# Substitutions in an antibody Fv against a RelE/ParE family toxin

The target was a bacterial type II toxin-antitoxin system toxin of the RelE/ParE family.

Target sequence: MPQIIISAKATRDLKNIREYLLQFNAEAAQKAAVTIIEATNQILTHPMIGKPLEDVPEYREIVRPFGSGSYTIRYRVNFDKIIILGIKHSKEKALYTL

Starting Fv, with heavy and light chains each numbered sequentially: VH: QVQLVQSGAEVKKPGSSVKVSCKASGGIIKLLYISWVRQAPGQGLEWMGWILPLFGFENYAQKFQGRVIITADESSNTAYMELNSLKSEDTAVYYCAKMLLLYRRGGPAIYIGALDIWGQGTMVTVSS VL: DIVLTQTPLSLPVSLGDQASISCRSSQSALQSDGDTYLHWYLQKPGQSPKLLIYKVSNRFSGVPDRFSGSGSGTDFTLKISRVEAEDLGVYFCSQRVEDMQLTFGAGTKLELK

A model of the two together, with the target as the first chain:
């Protein structure tokens, strides 16, 4: 069974998403959580489901609709581990600049 | 699949606190949605609160507001429920349980408020 | 607050009987999304509760087809077509309410005569 690891960057991304969503309502925050959890579970079930990045082919991305945009989850597969590298909404500034 | 294993029974004095642990295996606590439910001897089920660890959100039943603290620790893959200012009527079995995320065709998954995986329960006895 | 009232509180049966358990909600359980988030659990003696039926009528994985759920609005029913010894225990209805809070009925004890 693959392990899943949420990187420090992805943890910070989740905190930022939380802070942004609290400005609106709790229902939006719960729906965002479902979107991210569902996508992460699909990665666990099908590790190769995401598209490889052209410039870093060992990195993959999965995109899921949310609101008027989408969430992108960037991850990599390392043998028996799946590492979540970043989580970003399409209307945020930059997904993985840090 | 996901399993929830709780800490052992506790005997407490009135006025003290108890912290019950709920360790997940076969899943990652950060990606779960956990409720705490208690059952006094011979009584029914009473919902206490939930935690959504992905974002660190929690919510408590009005009855327990101010006395209960529900947390999750990613490094130990464990959720906790702490109940403060214990009274004899807090004597109960305390359960953690996972909320069911229902996958649907033609739509996003949803949490339906059903509890599909339960821990084994933790007896907390409050007596002098 | 939403209150779930179960009847009867105790239901003595013989093995092979049909059993019927009622759950009434103090407010309509139909949500704005068109779904009804009412669920049923069985707690066997000395065990944790186990999910039987979700969203009124859907059997959870591994639940025998002798269990069926029905109802709408405020009135819901769990039926067991032929009671077996393994069905004995306490049945709870439960409803998702606002802010993903949960409420439970008081329970119905299914027991042998």
């Amino acid at each position: 069974m693959p392990q899943i690891i949420i990187s420090a960057k992805a943890t910070r991304d989740l905190k930022n998403i939380r802070e942004y969503l609290l400005q609106f309502n709790a229902e939006a925050a719960q729906k965002a959580a479902v979107t991210i959890i569902e996508a992460t579970n699909q990665i666990l079930t099908h590790p190769m489901i995401g598209k490889p990045l052209e410039d870093v082919p060992e990195y993959r991305e999965i995109v899921r609709p949310f609101g008027s945009g989408s969430y992108t989850i960037r991850y990599r597969v390392n043998f028996d581990k799946i590492i979540i590298l970043g989580i970003k909404h399409s209307k945020e500034k930059a997904l993985y600049t840090l | 699949q996901v399993q929830l294993v709780q800490s052992g029974a506790e005997v407490k004095k009135p006025g003290s606190s108890v912290k019950v642990s709920c360790k997940a295996s076969g899943g990652i606590i950060k990606l779960l949605y956990i409720s705490w439910v208690r059952q006094a001897p011979g009584q029914g089920l009473e919902w206490m609160g939930w935690i959504l660890p992905l974002f660190g959100f929690e919510n408590y039943a009005q009855k327990f507001q101010g006395r209960v603290i529900i947390t999750a620790d990613e490094s130990s893959n464990t959720a906790y429920m702490e109940l403060n200012s214990l009274k004899s009527e807090d004597t109960a079995v305390y359960y953690c349980a996972k909320m069911l995320l229902l996958y649907r065709r033609g739509g996003p998954a949803i949490y339906i408020g059903a509890l599909d995986i339960w821990g084994q329960g933790t007896m907390v006895t409050v007596s002098s | 607050d939403i209150v779930l009232t179960q009847t009867p509180l105790s239901l003595p049966v013989s093995l092979g009987d049909q059993a019927s358990i009622s759950c009434r909600s103090s407010q309509s359980a139909l949500q704005s999304d068109g779904d009804t988030y009412l669920h049923w659990y069985l707690q066997k003696p000395g065990q944790s509760p186990k999910l039987l039926i979700y969203k009124v009528s859907n059997r959870f994985s591994g639940v025998p087809d002798r269990f069926s759920g029905s109802g709408s609005g405020t009135d819901f029913t769990l039926k067991i077509s032929r009671v077996e010894a393994e069905d004995l225990g306490v049945y709870f209805c439960s409803q998702r309410v606002e802010d993903m809070q949960l409420t439970f009925g008081a329970g119905t004890k299914l027991e042998l005569k």

All structures and changes in binding described here were computational predictions, not laboratory measurements.

## Heavy Lys30→Ala and light Met100→Thr

Heavy Lys30→Ala with light Met100→Thr gave a far poorer predicted binder than the starting Fv, which remained the template, the design on which variants were built. Light Thr100 hydrogen-bonded to target Gln30, which the methionine had only grazed, while heavy Ala30 lost the lysine's faint contact with target Leu14. Nearby, heavy Leu54 came away from target Ala33 and Ile36, so disturbed hydrophobic packing may have outweighed the new bond.

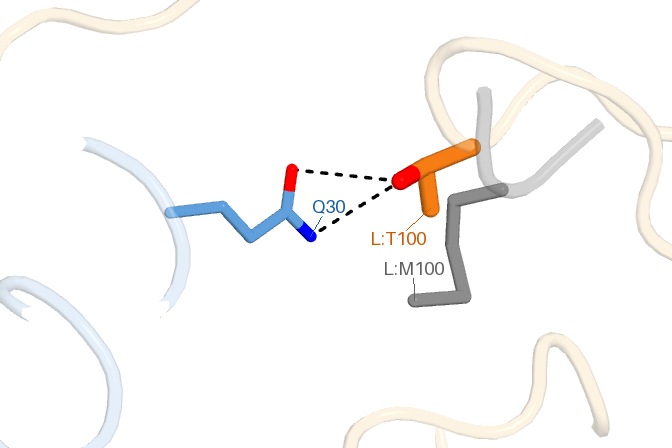
Light Met100→Thr beside target Gln30, with the old side chain in gray, the new one in orange and the target in blue. Each close-up shows one of several predicted models, with close polar atoms joined by dashes; the text goes by what most predictions agree on, which may be fewer bonds.

## Heavy Lys30→Ser, Ala109→Lys and Ile110→Ala

Computed binding went down sharply with heavy Lys30→Ser, Ala109→Lys and Ile110→Ala. Heavy Lys109 formed a salt bridge with target Glu38, but the alanine's backbone hydrogen bond to that residue disappeared. Heavy Ser30 had no stable partner, and heavy Ala110 merely brushed target Val34. Heavy Leu54 again left target Ala33 and Ile36, hinting that removing heavy Lys30 had unsettled the neighboring loop in both variants.

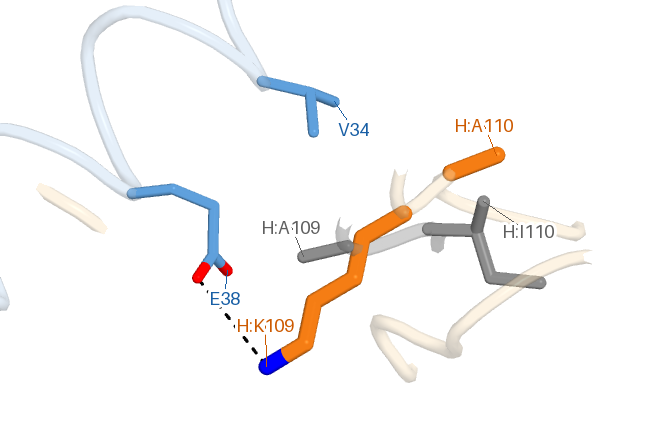
Heavy Ala109→Lys and Ile110→Ala with target Val34 and Glu38.

## Heavy Tyr33→Trp, Leu54→Tyr and Ile110→Gln

Heavy Tyr33→Trp, Leu54→Tyr and Ile110→Gln left predicted affinity about level and were not kept. Heavy Tyr54 retained target Leu14, Ile36 and Ile37, gave up Ala33, reached Ile6 and hydrogen-bonded to Thr40. Heavy Trp33 lay against target Val34, and heavy Gln110 skimmed target Glu38. The Fv shifted, however, and contacts such as heavy Leu101 with target Val34 were lost, so gains and losses plausibly cancelled.

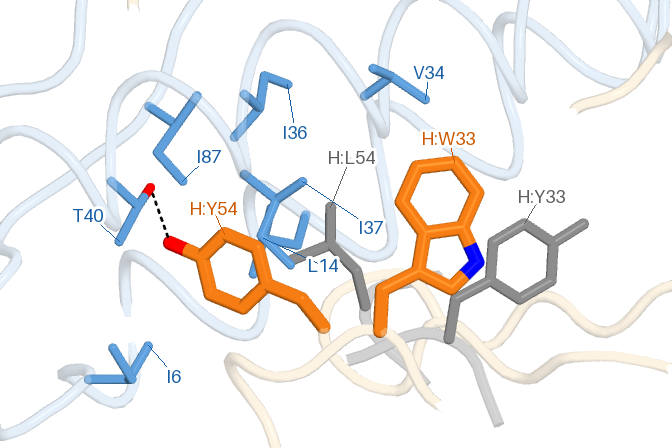
Heavy Leu54→Tyr and Tyr33→Trp among target Ile6, Leu14, Val34, Ile36, Ile37 and Thr40.

## Heavy Leu52→Phe and Phe57→Thr

Predicted affinity decreased steeply when heavy Leu52→Phe was paired with heavy Phe57→Thr. In the template, heavy Leu52 rested on target Ala33, and heavy Phe57 covered target Arg18, Leu22 and Ala29. The variant could not be placed reliably, so its contacts were unknown. A rigid ring may have crowded the helix at target Ala33, while threonine offered much less nonpolar surface than phenylalanine.

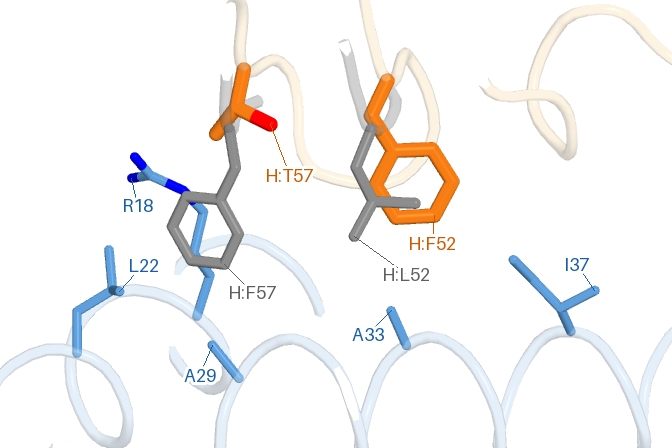
Heavy Phe57→Thr and Leu52→Phe with target Arg18, Leu22, Ala29, Ala33 and Ile37.

## Heavy Ile28→Tyr and Gly56→Glu

Heavy Ile28→Tyr with Gly56→Glu made a better predicted binder, which became the template. Where the isoleucine had met only target Ile4, heavy Tyr28 extended along the strand to Ile6 as well. Heavy Glu56 sat at the edge of target Lys15 and Arg18, where glycine had approached only the arginine. Broader coverage of the strand or an acid near two basic residues could each have helped, but their effects were not separated.

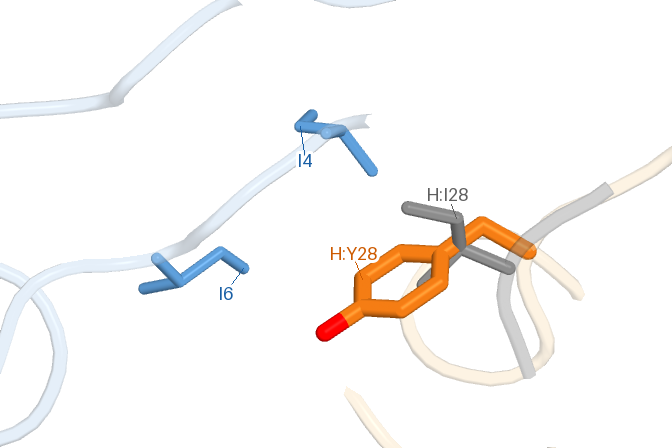
Heavy Ile28→Tyr beside target Ile4 and Ile6.

## Heavy Phe57→Leu and Tyr103→Ala

With heavy Phe57→Leu and Tyr103→Ala, computed binding went up, and both substitutions were carried forward. Heavy Leu57 stayed on target Arg18 but lacked the ring's contacts with Leu22 and Ala29. Heavy Ala103 gave up the tyrosine's packing against target Glu38 and its hydrogen bond to Asn41. These were all losses, so the contacts did not explain the improvement.

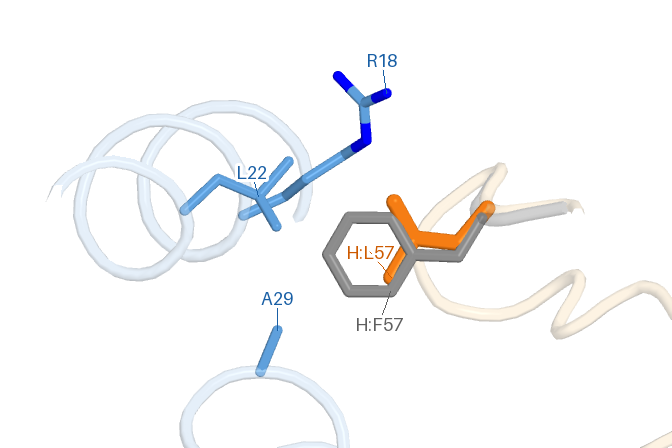
Heavy Phe57→Leu with target Arg18, Leu22 and Ala29.

## Heavy Lys30→Gln, Tyr33→Phe and Ile110→Ala

The variant carrying heavy Lys30→Gln, Tyr33→Phe and Ile110→Ala was a poorer predicted binder than the new template. Heavy Gln30 leaned on target Ile6 as the lysine had, and heavy position 110 had no lasting contact before or after. The clearest change was at heavy position 33, where removing the hydroxyl removed a hydrogen bond to target Gln30. That was a plausible cause, though it was not tested alone.

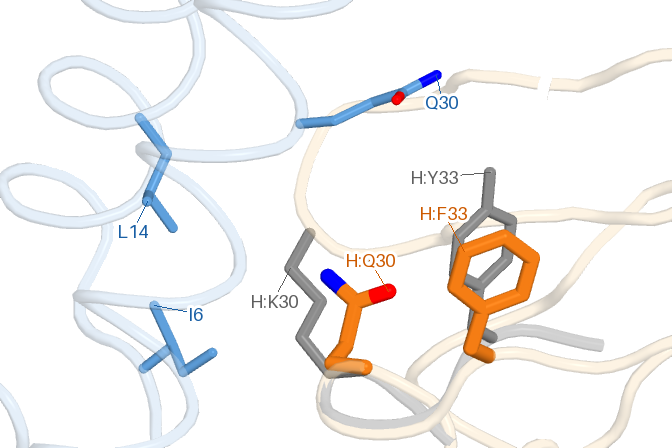
Heavy Lys30→Gln and Tyr33→Phe with target Ile6, Leu14 and Gln30.

## Heavy Leu31→Tyr and Leu54→Phe

Heavy Leu31→Tyr and Leu54→Phe together sent computed binding far down. Heavy Leu31 had fitted against target Ile37 and Thr40, and heavy Leu54 among target Leu14, Ala33, Ile36 and Ile37. No trustworthy arrangement emerged for the variant. Since tyrosine had been accommodated at heavy position 54 earlier, bulk there was an incomplete explanation; two rings converging near target Ile37 may have been too much.

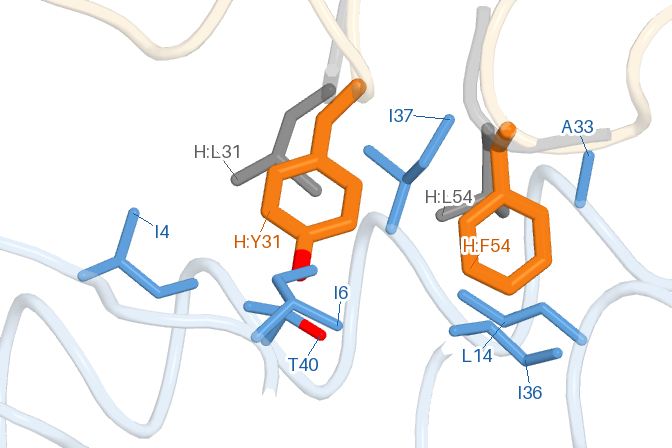
Heavy Leu54→Phe and Leu31→Tyr laid onto the template's pose, near target Leu14, Ala33, Ile36, Ile37 and Thr40.

## Heavy Ala103→Leu and Ile110→Ala, light Asp99→Ser

Predicted affinity was essentially unchanged by heavy Ala103→Leu, heavy Ile110→Ala and light Asp99→Ser, so the template was retained. None of the original side chains had engaged the target consistently. Afterwards, heavy Leu103 just reached target Glu38, light Ser99 grazed target Gln30, and heavy Ala110 remained unengaged. These positions appeared to lie on a tolerant rim of the interface.

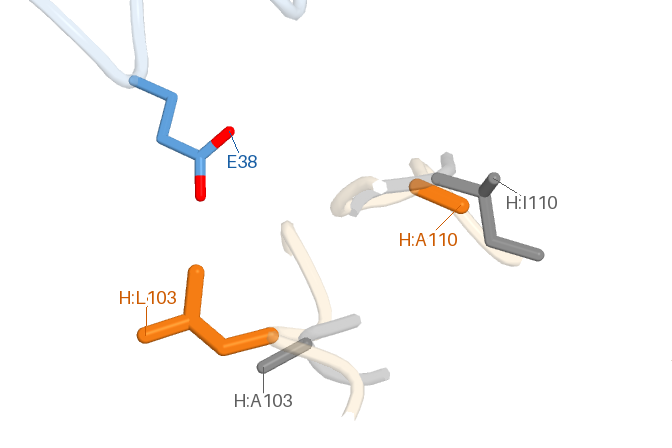
Heavy Ala103→Leu and Ile110→Ala with target Glu38.

## Heavy Tyr28→Phe, Leu57→Thr and Tyr111→Arg

Combining heavy Tyr28→Phe, Leu57→Thr and Tyr111→Arg produced a much poorer predicted binder. In this template, heavy Tyr28 hydrogen-bonded to the backbone of target Pro2 and Ile4; phenylalanine kept the surrounding packing but lost those bonds. Heavy Thr57 scarcely reached target Arg18, and heavy Phe55 lost target Ile17. Heavy Arg111 stayed on target Val34 and added a salt bridge to Glu27 and a hydrogen bond to Gln30, which apparently could not make up the difference.

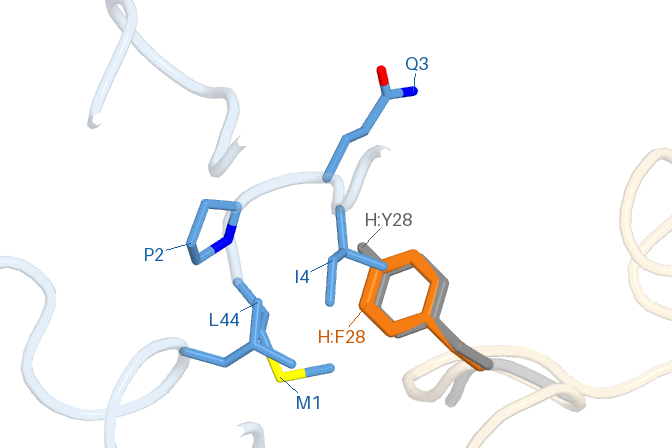
Heavy Tyr28→Phe with target Met1, Pro2, Gln3, Ile4 and Leu44.

## Heavy Phe55→Val and Glu56→Tyr

Heavy Phe55→Val with Glu56→Tyr decreased predicted affinity greatly. Heavy Phe55 had bridged two target helices, touching Leu14, Ile17 and Arg18 on one and Ala29, Ala32, Ala33 and Ile36 on the other. Valine kept the backbone hydrogen bond to target Arg18 but otherwise met only Ala33. Heavy Tyr56 picked up target Leu14 and Lys15, yet probably could not fill the space left by the short, branched valine.

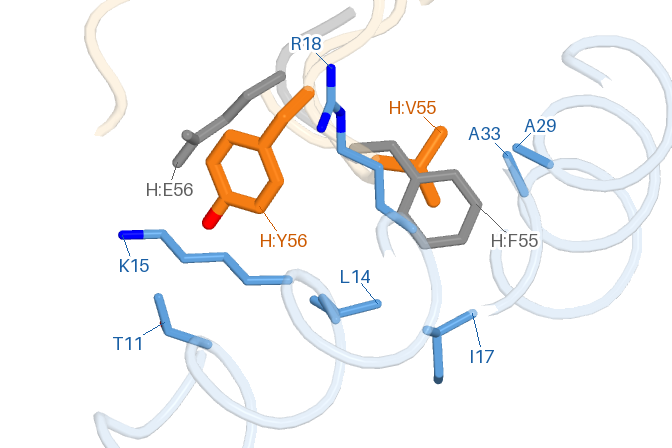
Heavy Phe55→Val and Glu56→Tyr with target Leu14, Lys15, Ile17, Arg18, Ala29 and Ala33.

## Heavy Tyr28→Thr and Leu52→Asn

After heavy Tyr28→Thr and Leu52→Asn, computed binding went down by a wide margin. Heavy Thr28 lost the bonds to the target backbone and the packing against Gln3 and Leu44, leaving only a glancing contact with Ile4. Heavy Asn52 hardly met target Ala33, where leucine had been seated. Shortening one side chain and putting an amide against a nonpolar helix face could both have contributed.

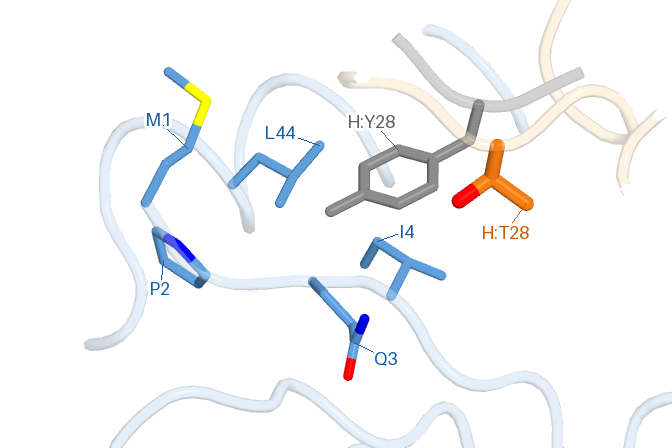
Heavy Tyr28→Thr with target Met1, Pro2, Gln3, Ile4 and Leu44.

## Heavy Leu52→Met and Leu57→Lys

The heavy Leu52→Met and Leu57→Lys variant was a far poorer predicted binder. The leucines had rested on target Ala33 and Arg18, respectively, but the new complex was too uncertain to assign contacts. Heavy Lys57 would have brought a positive charge close to target Arg18, and the flexible methionine may have fitted less snugly than leucine. Both ideas remained conjecture.

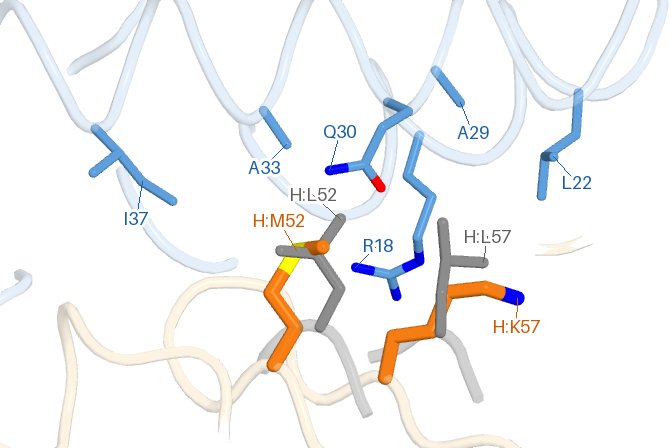
Heavy Leu52→Met and Leu57→Lys with target Arg18, Leu22, Ala29, Gln30, Ala33 and Ile37.

## Heavy Lys30→Ser, Leu31→Asn and Leu54→Ser

Heavy Lys30→Ser, Leu31→Asn and Leu54→Ser brought a large decrease in predicted affinity. Between them, the original residues had covered a mostly hydrophobic target surface comprising Ile6, Leu14, Ala33, Ile36, Ile37 and Thr40. The variant had no dependable placement on the toxin. Small polar side chains presumably buried too little of this surface and found few partners to replace water.

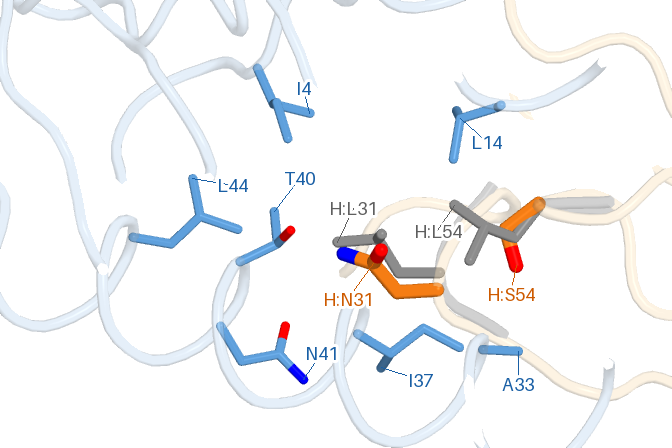
Heavy Leu54→Ser and Leu31→Asn laid onto the template's pose, near target Leu14, Ala33, Ile37 and Thr40.

## Heavy Leu31→Met and Leu57→Tyr

Computed binding went down with heavy Leu31→Met and Leu57→Tyr. Heavy Met31 preserved the contacts with target Ile37 and Thr40, whereas heavy Tyr57 exchanged target Arg18 for Ala26. Heavy Phe55 also lost target Ala29, and heavy Tyr28 lost target Leu44, although light Met100 gained target Gln30. The larger tyrosine may have disturbed its loop, but a cost from methionine could not be excluded.

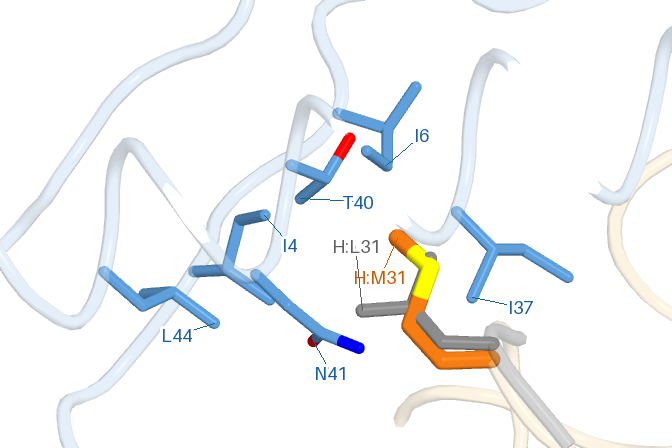
Heavy Leu31→Met among target Ile4, Ile6, Ile37, Thr40, Asn41 and Leu44.

## Heavy Phe55→Leu, Leu101→Ile and Pro108→Gly

Predicted affinity increased with heavy Phe55→Leu, Leu101→Ile and Pro108→Gly, and this variant became the template. Unlike valine, heavy Leu55 still spanned both helices, keeping target Leu14, Ile17, Arg18, Ala32 and Ala33, along with the backbone hydrogen bond to Arg18. Heavy Ile101 added target Ile37 to the existing Val34 contact, and heavy Gly108 lay loosely by target Glu38, Arg64 and Pro65.

Elsewhere, heavy Trp50 and Leu52 closed onto target Gln30 and heavy Tyr33 onto target Val34, while heavy Tyr28, Leu31 and Leu57 released target Leu44, Ile37 and Arg18, respectively. The loops may have settled more favorably along the helix, though no single substitution could be credited.

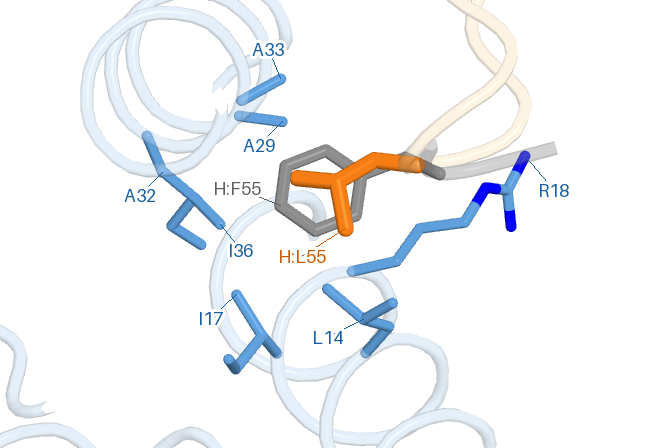
Heavy Phe55→Leu among target Leu14, Ile17, Arg18, Ala29, Ala32, Ala33 and Ile36.

## Heavy Leu52→Gln and Gly106→Arg

Heavy Leu52→Gln with Gly106→Arg yielded a poorer predicted binder and was not kept. Heavy Gln52 stayed on target Ala33 but traded Gln30 for Ile37, and heavy Arg106 lost the glycine's slight contact with target Pro65. Heavy Tyr33 moved its hydrogen bond to the backbone of target Gln30 and stopped packing against that residue, while heavy Leu54 left target Ala33. An amide within this hydrophobic cluster may have disrupted its neighbors.

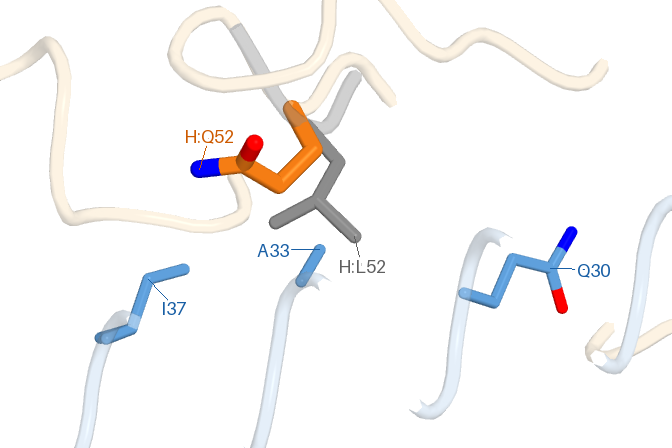
Heavy Leu52→Gln with target Gln30, Ala33 and Ile37.

## The substitutions carried forward

The best design combined heavy Ile28→Tyr, Phe55→Leu, Gly56→Glu, Phe57→Leu, Leu101→Ile, Tyr103→Ala and Pro108→Gly with an unchanged light chain. It was a far better predicted binder than the starting Fv, and its interface was modelled with confidence.

Final sequence: VH: QVQLVQSGAEVKKPGSSVKVSCKASGGYIKLLYISWVRQAPGQGLEWMGWILPLLELENYAQKFQGRVIITADESSNTAYMELNSLKSEDTAVYYCAKMLILARRGGGAIYIGALDIWGQGTMVTVSS VL: DIVLTQTPLSLPVSLGDQASISCRSSQSALQSDGDTYLHWYLQKPGQSPKLLIYKVSNRFSGVPDRFSGSGSGTDFTLKISRVEAEDLGVYFCSQRVEDMQLTFGAGTKLELK

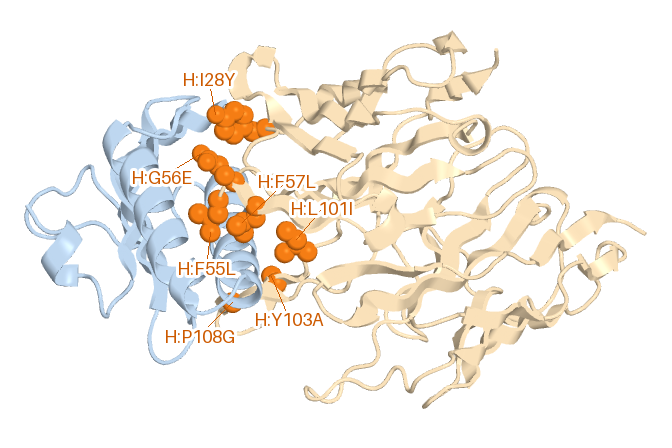
The whole final complex, with the target in pale blue, the Fv in pale orange and side chains that differ from the start as orange spheres.

## What the predictions favored against this toxin

The predictions favored medium-sized aliphatic side chains against the two target helices. Heavy Leu54 and Leu55 formed the center, covering target Leu14, Ile17, Arg18, Ala32, Ala33, Ile36 and Ile37. Around them, heavy Leu52 met target Gln30 and Ala33, heavy Leu57 ended on target Leu22, Ala29 and Gln30, heavy Ile101 covered target Val34 and Ile37, and heavy Leu31 met target Thr40.

At the margins, the preferred side chains combined packing surface with a polar tip: heavy Tyr28 on target Ile4, heavy Lys30 on target Ile6, and heavy Tyr33 and Tyr111 hydrogen-bonded to target Gln30 and Glu27, respectively. Heavy Leu55 and Glu56 held target Arg18 through backbone hydrogen bonds, alanines at heavy positions 103 and 109 sufficed beside target Glu38, and light Met100 lay over target Ala26, Glu27 and Gln30.

Because substitutions always came in groups, the cautions were inferences. The predictions disfavored replacing leucine at heavy positions 31 and 52, putting serine or phenylalanine at heavy 54, shortening heavy 55 to valine, and placing threonine, lysine or tyrosine at heavy 57. They also disfavored losing heavy Tyr28 or Lys30. New salt bridges at the edge did not rescue variants whose hydrophobic center had loosened.